# Minibinder mutations against FliT

The target was the flagellar protein FliT from Methylobacter.

Target sequence: MLNNLQTITVYEHVRTITGQMLEAAHIRDWEQMITLESRCTQYVNLLKTEGSVEPLSGDLRKKKVQLIQDIMKNDRAIRDITHPWMNELSTLINTIGTQHKLELSCAANNNF

Starting binder sequence: MSEEERRRIRREAREYLRQLLRAKMRGDREETERIIRRFLREFPDYPDEAVEELQRLLEDSPFARLVRGLEEYLDGYGELQQ

The two are predicted to dock like this:
């Protein structure tokens, strides 16, 4: 179980990693994106399982809120870059899948 | 379809998805298409299942999981604003 200060430190790591992921997305360094996403997932899982649920003081609570806002902003920016890219791939998979099924059907029917 | 063949499709789809993402990252459309066709040719009896598994893995990619994990943990964000 993490205490309040340790939990804030993990949020700071997530903000840093999502900022690095955003930069990687801008320069299309997808290998770095995969590496950073794996590290980010580890910290998010740590927050989910070990993160403090104790009330925070006013200044620490404001810091946590700001960290969360920064992380969400980074995540939204990353998704704006990656979503069209992933959607293009999904569309291509469907298109080729349909062509493949037609080719199988035509081969079975000897094309008339 | 047997459970053994379903596991094989999942295993191959994971490997092909890695290759596919790298080709897409390089902007190599011809190689991207070749990889998809090669995968589908390995499962001629199950073309729909093969497509579905690639789509499932793409939707459950590391990028998509990040958002879901953060949203679940950040449920209390509204309380922090009050």
């Amino acid at each position: 179980m993490l205490n309040n200060l340790q939990t804030i430190t993990v949020y700071e790591h997530v903000r840093t990693i999502t900022g690095q992921m955003l930069e990687a997305a801008h320069i299309r360094d997808w290998e770095q994106m995969i590496t950073l996403e794996s590290r980010c997932t580890q910290y998010v899982n740590l927050l989910k399982t070990e993160g403090s649920v104790e009330p925070l003081s006013g200044d620490l609570r404001k810091k946590k809120v700001q960290l969360i806002q920064d992380i969400m902003k980074n995540d939204r920016a990353i998704r704006d870059i990656t979503h069209p890219w992933m959607n293009e791939l999904s569309t291509l998979i469907n298109t080729i899948g349909t062509q493949h099924k037609l080719e199988l059907s035509c081969a079975a029917n000897n094309n008339f | 379809m047997s459970e053994e063949e379903r596991r094989r499709i999942r295993r191959e789809a994971r490997e092909y998805l890695r290759q596919l993402l790298r080709a897409k990252m390089r902007g190599d459309r011809e190689e991207t298409e070749r990889i998809i066709r090669r995968f589908l040719r390995e499962f001629p009896d199950y073309p729909d299942e093969a497509v579905e598994e690639l789509q499932r893995l793409l939707e459950d990619s590391p990028f998509a999981r990040l958002v879901r994990g953060l949203e679940e943990y950040l449920d209390g964000y509204g309380e922090l604003q009050q």

All structures and outcomes here were computational predictions, and none was tested experimentally.

## Tyrosine in place of Leu20, leucine in place of Lys24, glutamine in place of Ala64, tyrosine in place of Glu72

The binder's Lys24 lay against target Trp85 and formed a salt bridge with Glu88. Its Leu20 grazed target Leu89 and Ile93, Ala64 grazed target Arg79, and Glu72 had no lasting partner. Relative to the starting design, the first reference, these mutations made a poorer predicted binder.

Tyr20 settled against target Leu89 and Leu92, while Gln64 and Tyr72 made only light contacts. Leu24 kept Trp85 but could not form the salt bridge, a possible cost that was not isolated.

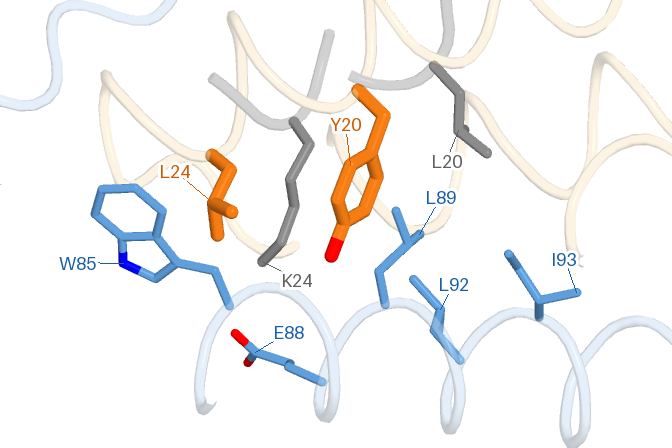
Leucine in place of Lys24 and tyrosine in place of Leu20 near target Trp85, Glu88, Leu89 and Leu92, with old side chains gray, new ones orange and target residues blue. Throughout, dashed lines are the polar contacts of just the one model drawn; the text counts only contacts that most of the models share.

## Leucine in place of Glu33, alanine in place of Val51

Binder Glu33 rested on target Leu92 and Ile96, and binder Val51 brushed target Ile93, Asn94 and Gly97. The pair of mutations hurt predicted binding.

Leu33 kept the same partners, Ala51 brushed only Ile93, and binder Met25 lost target Trp85. The smaller alanine may have loosened the fit.

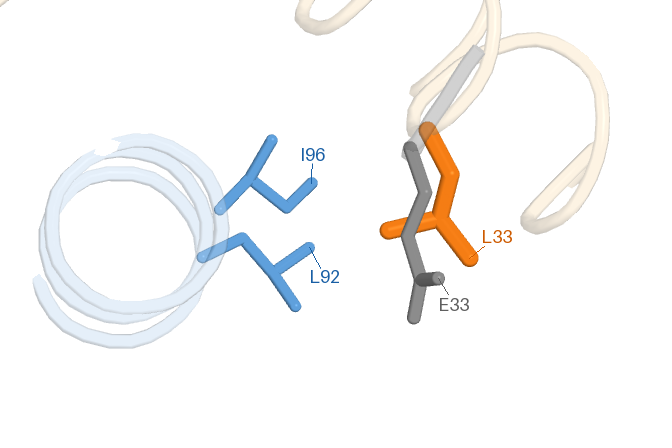
Leucine in place of Glu33, with target Leu92 and Ile96.

## Lysine in place of Arg37, glycine in place of Asp48, serine in place of Leu54, leucine in place of Gln55

In the binder's third helix, Asp48 formed a salt bridge with target Lys101, Leu54 met target Ile93, and Gln55 hydrogen-bonded to target Ser90 and Asn94. Binder Arg37 skimmed target Ile96 and Gln99. With these mutations introduced, predicted binding weakened sharply.

The binder could no longer be placed reliably. Removing a charge pair, a hydrophobic contact and hydrogen bonding together probably left that helix poorly anchored.

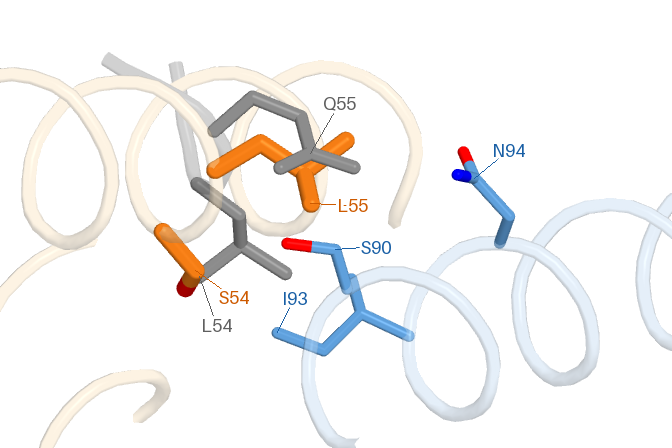
Leucine in place of Gln55 and serine in place of Leu54, with target Ser90, Ile93 and Asn94.

## Methionine in place of Leu54, tyrosine in place of Phe63

Binder Leu54 sat against target Ile93, while binder Phe63 lightly touched target Trp30 and Glu37. Introduced into the reference, the mutations produced no net change in predicted binding and were not kept.

Met54 still met Ile93, and Tyr63 leaned on Trp30. Both preserved the general character of the old side chain, which may explain the tolerance.

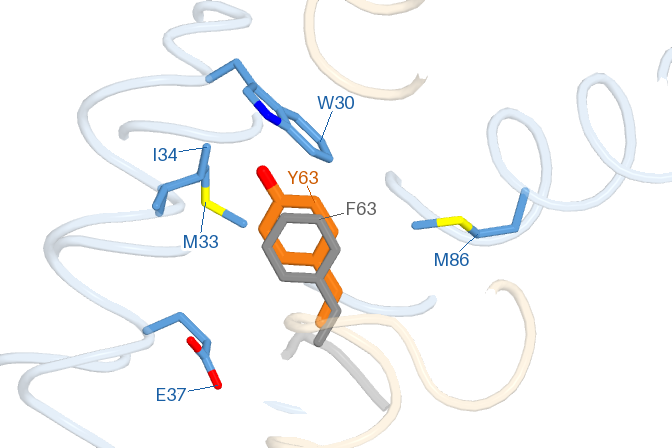
Tyrosine in place of Phe63, with target Trp30, Met33, Ile34, Glu37 and Met86.

## Glycine in place of Pro62

Pro62, in the binder's fourth helix, lay against target Glu37. The glycine variant was affinity-neutral in the prediction and was set aside.

Unlike proline, glycine has a backbone NH. Gly62 made a backbone hydrogen bond to Glu37, perhaps offsetting the lost ring contact.

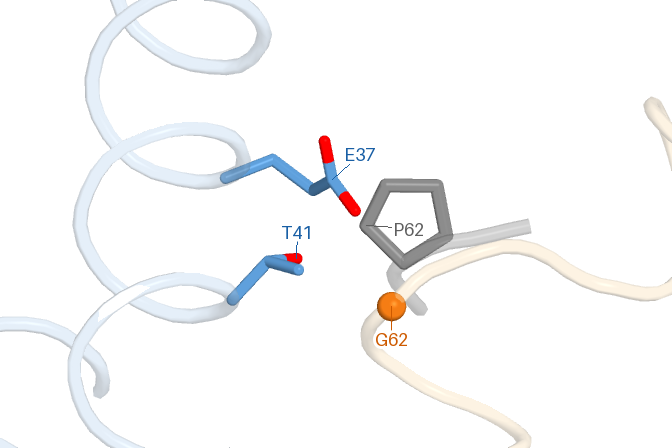
Glycine in place of Pro62 near target Glu37 and Thr41, with the old binder laid onto the new pose.

## Methionine in place of Leu17, glutamine in place of Lys24

Binder Leu17 had no consistent partner, and binder Lys24 met target Trp85 and Glu88. Relative to the reference, these mutations made a better predicted binder, which became the new reference.

Met17 grazed target Ile93. Gln24 hydrogen-bonded to the Trp85 backbone and to Glu88, and lay against Trp85 and target Leu89. A neutral amide may suit this partly polar, partly greasy spot, although its effect was not separated from that of Met17.

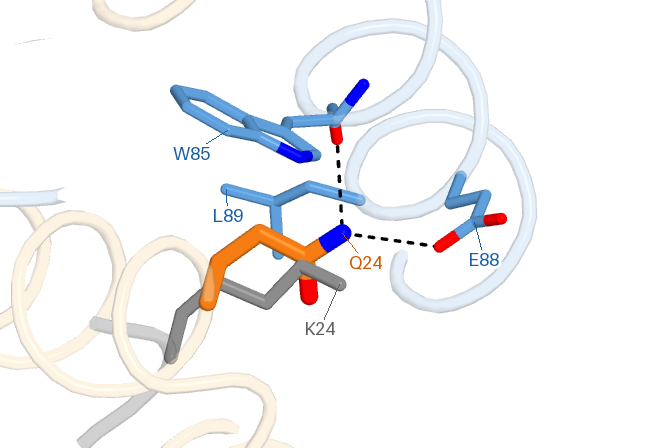
Glutamine in place of Lys24, with target Trp85, Glu88 and Leu89.

## Arginine in place of Leu40, arginine in place of Gln55

Binder Leu40 rested on target Ile96 and His100, and binder Gln55 bonded to target Ser90 and Asn94. The two arginines badly hurt predicted binding.

Arg40 made only a hydrogen bond to the Ile96 backbone, and Arg55 kept only Asn94. Binder Pro47 lost its contacts, and binder Asp48 lost its salt bridge to target Lys101. The long, charged side chains probably disturbed the fit along this target helix.

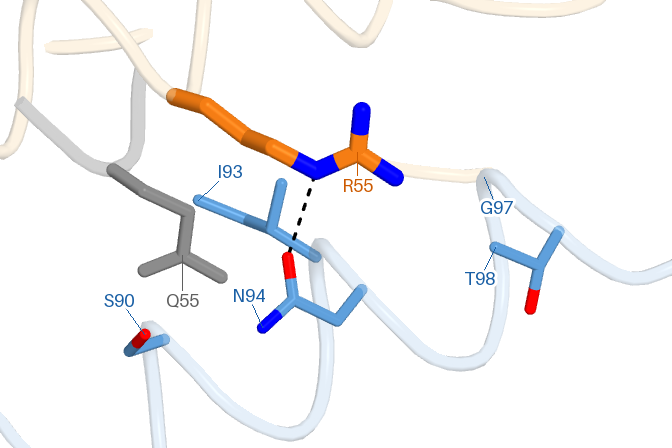
Arginine in place of Gln55, with target Ser90, Ile93, Asn94, Gly97 and Thr98.

## Leucine in place of Gly69

Binder Gly69 made glancing contact with target Val44 and Lys48. With leucine introduced, predicted binding stayed about the same, so glycine remained.

Leu69 nestled against target Thr41, Val44 and Lys48. However, binder Glu71 came close to target Asp75, and repulsion between these acids may have offset the added contact.

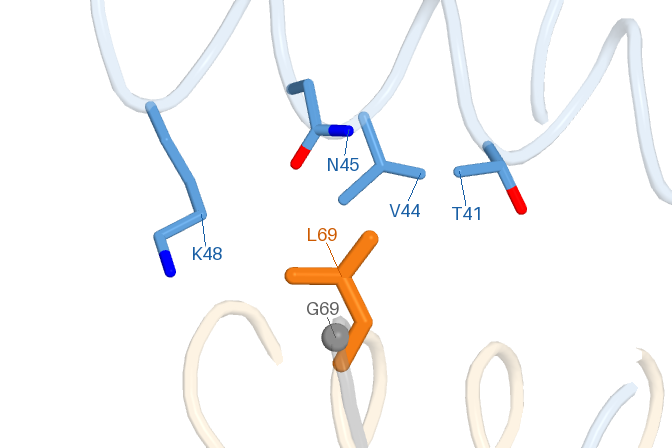
Leucine in place of Gly69, with target Thr41, Val44, Asn45 and Lys48.

## Methionine in place of Leu20, isoleucine in place of Gln24, isoleucine in place of Pro47, phenylalanine in place of Tyr77

Binder Leu20 met target Leu89, and Gln24 bonded to target Trp85 and Glu88. Binder Pro47 touched target Lys101 and Leu104, and Tyr77 bonded to target Lys64. Together the mutations produced no net change in predicted binding and were dropped.

Met20 kept Leu89, Ile24 lay against Glu88 and Leu89, Ile47 added target His100, and Phe77 shifted to target Ile68. Nonpolar contact may have compensated for the lost hydrogen bonds.

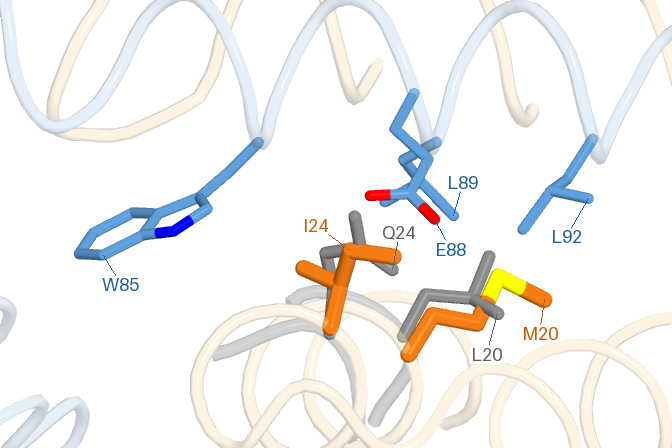
Isoleucine in place of Gln24 and methionine in place of Leu20, with target Trp85, Glu88, Leu89 and Leu92.

## Glutamate in place of Leu40

Binder Leu40 covered target Ile96 and His100, with a backbone hydrogen bond to the histidine. The glutamate variant was predicted to reduce affinity.

Glu40 still touched His100 but lost Ile96 and the hydrogen bond, and several other binder contacts lapsed. Neither charged residue tried here lay against Ile96, suggesting that the site preferred a hydrophobic side chain.

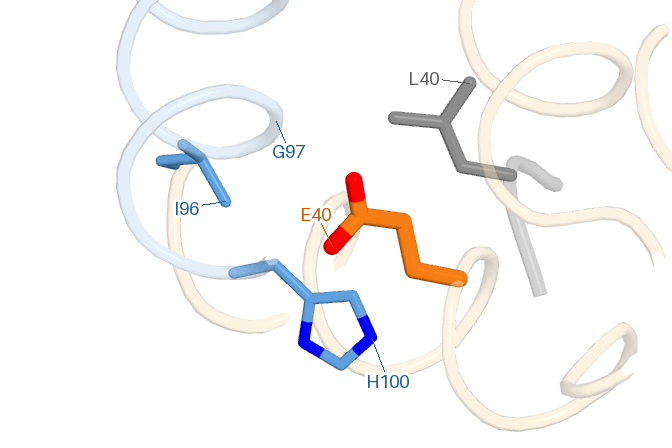
Glutamate in place of Leu40, with target Ile96, Gly97 and His100.

## Isoleucine in place of Leu58

Binder Leu58 sat among target Met86, Leu89 and Ser90. Relative to the reference, isoleucine made an equivalent predicted binder and was not adopted.

Ile58 kept those partners and also reached target Ile93. The patch apparently accepted either shape of aliphatic side chain.

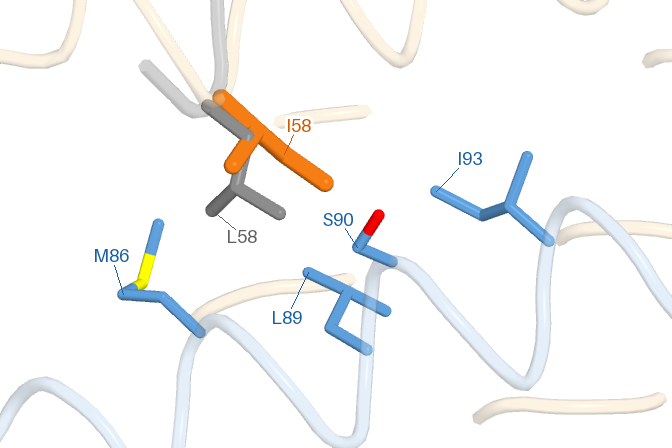
Isoleucine in place of Leu58, with target Met86, Leu89, Ser90 and Ile93.

## Threonine in place of Arg29

Arg29, in the binder's second helix, leaned on target Leu92. Threonine did not change predicted binding, and arginine stayed.

The shorter Thr29 only grazed Leu92. That contact probably mattered little, as did the hydrogen bond from binder Tyr77 to target Lys64, which also disappeared.

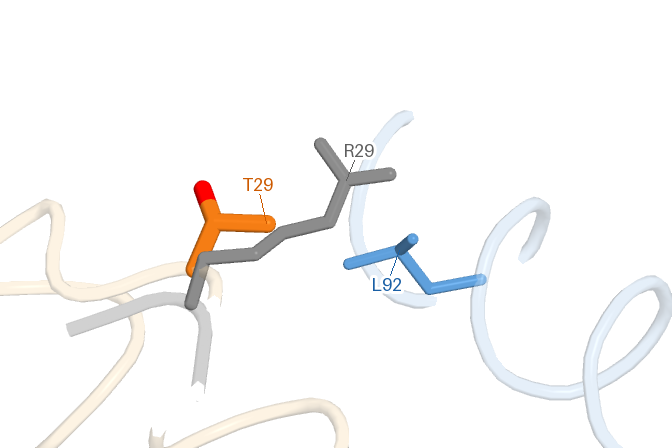
Threonine in place of Arg29, with target Leu92.

## Isoleucine in place of Glu15, valine in place of Pro47, serine in place of Val67, phenylalanine in place of Leu74

Binder Glu15 had no regular partner, and Pro47 met target Lys101 and Leu104. In the binder's fourth helix, Val67 touched target Asp75 and Arg79, and Leu74 touched target Ile68 and Met72. With these mutations introduced, predicted binding improved, and the variant became the reference.

Phe74 kept both partners and added target Tyr11, Leu47 and Ile71, apparently filling a hydrophobic pocket more fully. Ser67 hydrogen-bonded to Asp75 and Arg79, charged residues well suited to a hydroxyl. Val47 met target His100 and Lys101, while Ile15 found no partner. No single mutation could be credited.

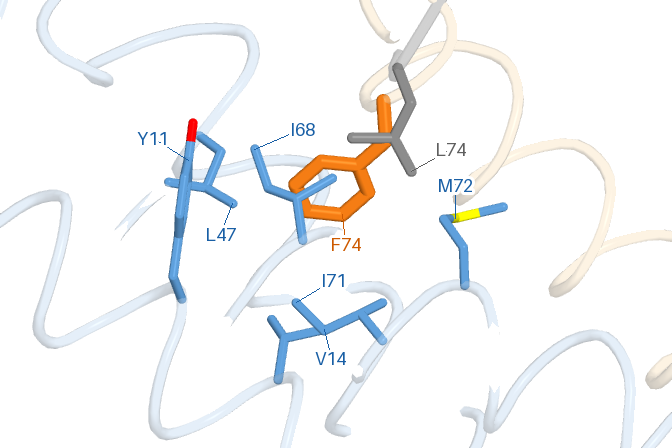
Phenylalanine in place of Leu74, with target Tyr11, Val14, Leu47, Ile68, Ile71 and Met72.

## Glycine in place of Ala64

Binder Ala64 had no lasting contact with the target. Introduced into the reference, glycine produced a large loss in predicted binding.

Gly64 had no partner either, so direct contacts did not explain the result. Glycine's flexibility may have unsettled the fourth helix. Farther away, binder Arg22 lost target Trp30, and binder Met25 no longer lay against target Arg28.

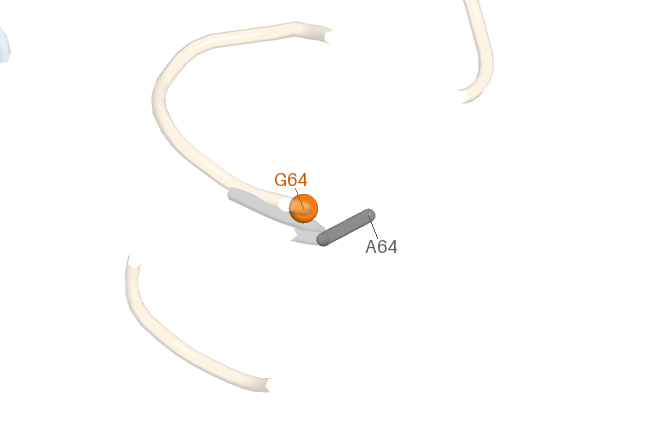
Glycine in place of Ala64, with no target residue close enough to be drawn.

## Tyrosine in place of Arg37, serine in place of Asp48

Binder Arg37 lay against target Ile96, and binder Asp48 paired with target Lys101. This variant was predicted to be strongly affinity-reducing.

Tyr37 kept Ile96, but Ser48 had no steady partner. The missing salt bridge was a likely cause, since it was also absent with arginines at 40 and 55, though tyrosine's effect was not tested separately.

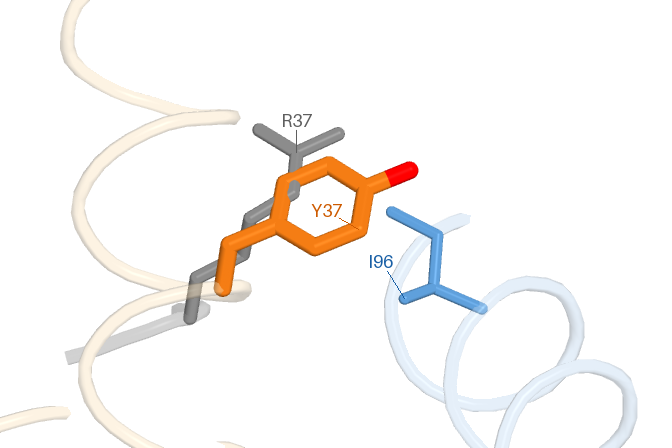
Tyrosine in place of Arg37 near target Ile96, with the old binder laid onto the new pose.

## Lysine in place of Arg10

Arg10, in the binder's first helix, made no persistent target contact. Relative to the reference, lysine made an equivalent predicted binder and was not kept.

Lys10 also stayed clear of the target and preserved the charge, so it probably altered little.

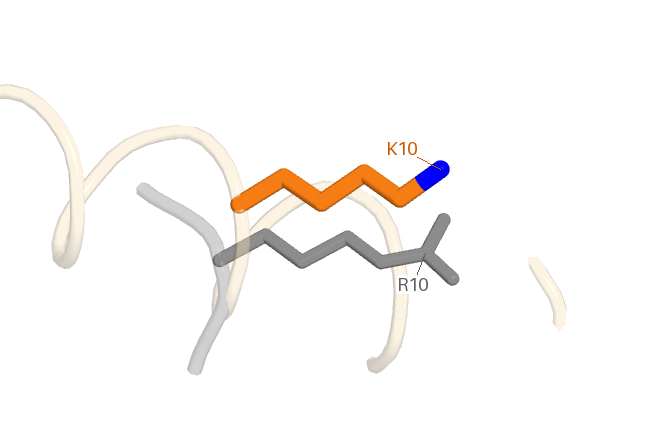
Lysine in place of Arg10, with no target residue close enough to be drawn.

## Valine in place of Thr32

Binder Thr32 rested against target Leu92. Valine left predicted binding essentially unchanged, and threonine was retained.

Val32 only brushed target Leu89 and Leu92, and binder Glu33 lost Leu92. Exchanging a hydroxyl for a methyl group apparently brought no closer fit.

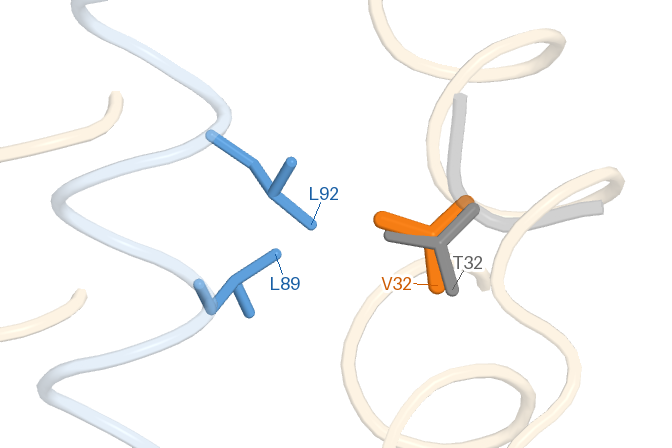
Valine in place of Thr32, with target Leu89 and Leu92.

## Glutamate in place of Arg26

Binder Arg26 lightly touched Arg28 in a target loop. With glutamate introduced, predicted binding improved, and this variant became the reference.

Glu26 also touched Arg28 only lightly, with no salt bridge, but binder Met25 gained target Asp29 and Met33. Reversing the charge may have eased repulsion and let the first helix settle closer.

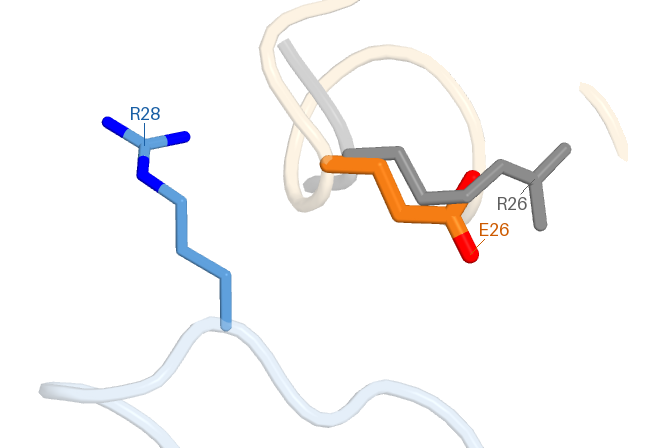
Glutamate in place of Arg26, with target Arg28.

## The final design

The last reference was the best design, with a confidently modelled interface and far better predicted binding than the start. It carried Ile15, Met17, Gln24, Glu26, Val47, Ser67 and Phe74.

Final binder sequence: MSEEERRRIRREARIYMRQLLRAQMEGDREETERIIRRFLREFPDYVDEAVEELQRLLEDSPFARLSRGLEEYFDGYGELQQ

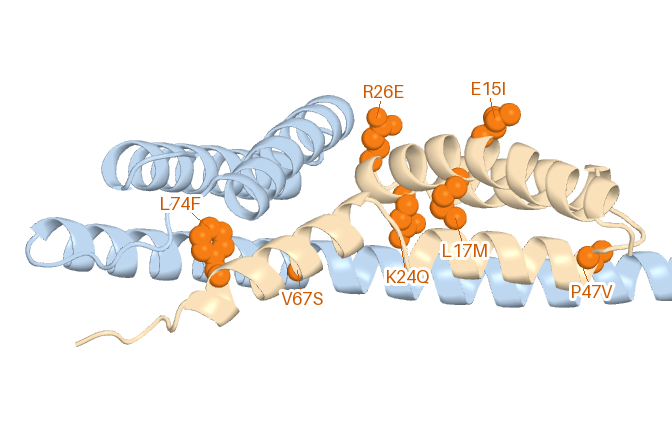
The whole final complex, with the target pale blue, the binder pale orange and side chains that differ from the start as orange spheres.

## What the predictions favored

Along the target helix from Trp85 to Lys101, the predictions favored hydrophobic binder residues at 40, 54 and 58, flanked by polar anchors: Asp48 facing target Lys101, and Gln55 facing target Ser90 and Asn94. Evidence for those anchors came from combined mutations. Near the target's Arg28 and Trp30, binder Met25 supplied broad contact, and an acid at 26 outperformed arginine.

The favored fourth helix placed Phe63 near target Trp30, a small hydroxyl at 67 by target Asp75 and Arg79, and an aromatic ring at 74 among target Tyr11, Ile68, Ile71 and Met72. The last two arrived in a group of mutations, as did Gln24 beside target Trp85 and Glu88, so their individual value remained uncertain.

The predictions argued against a charge at binder position 40, glycine at 64, and variants that gave up Asp48 or Gln55. Extra hydrophobic contact alone, as at 58 and 69, brought no predicted gain.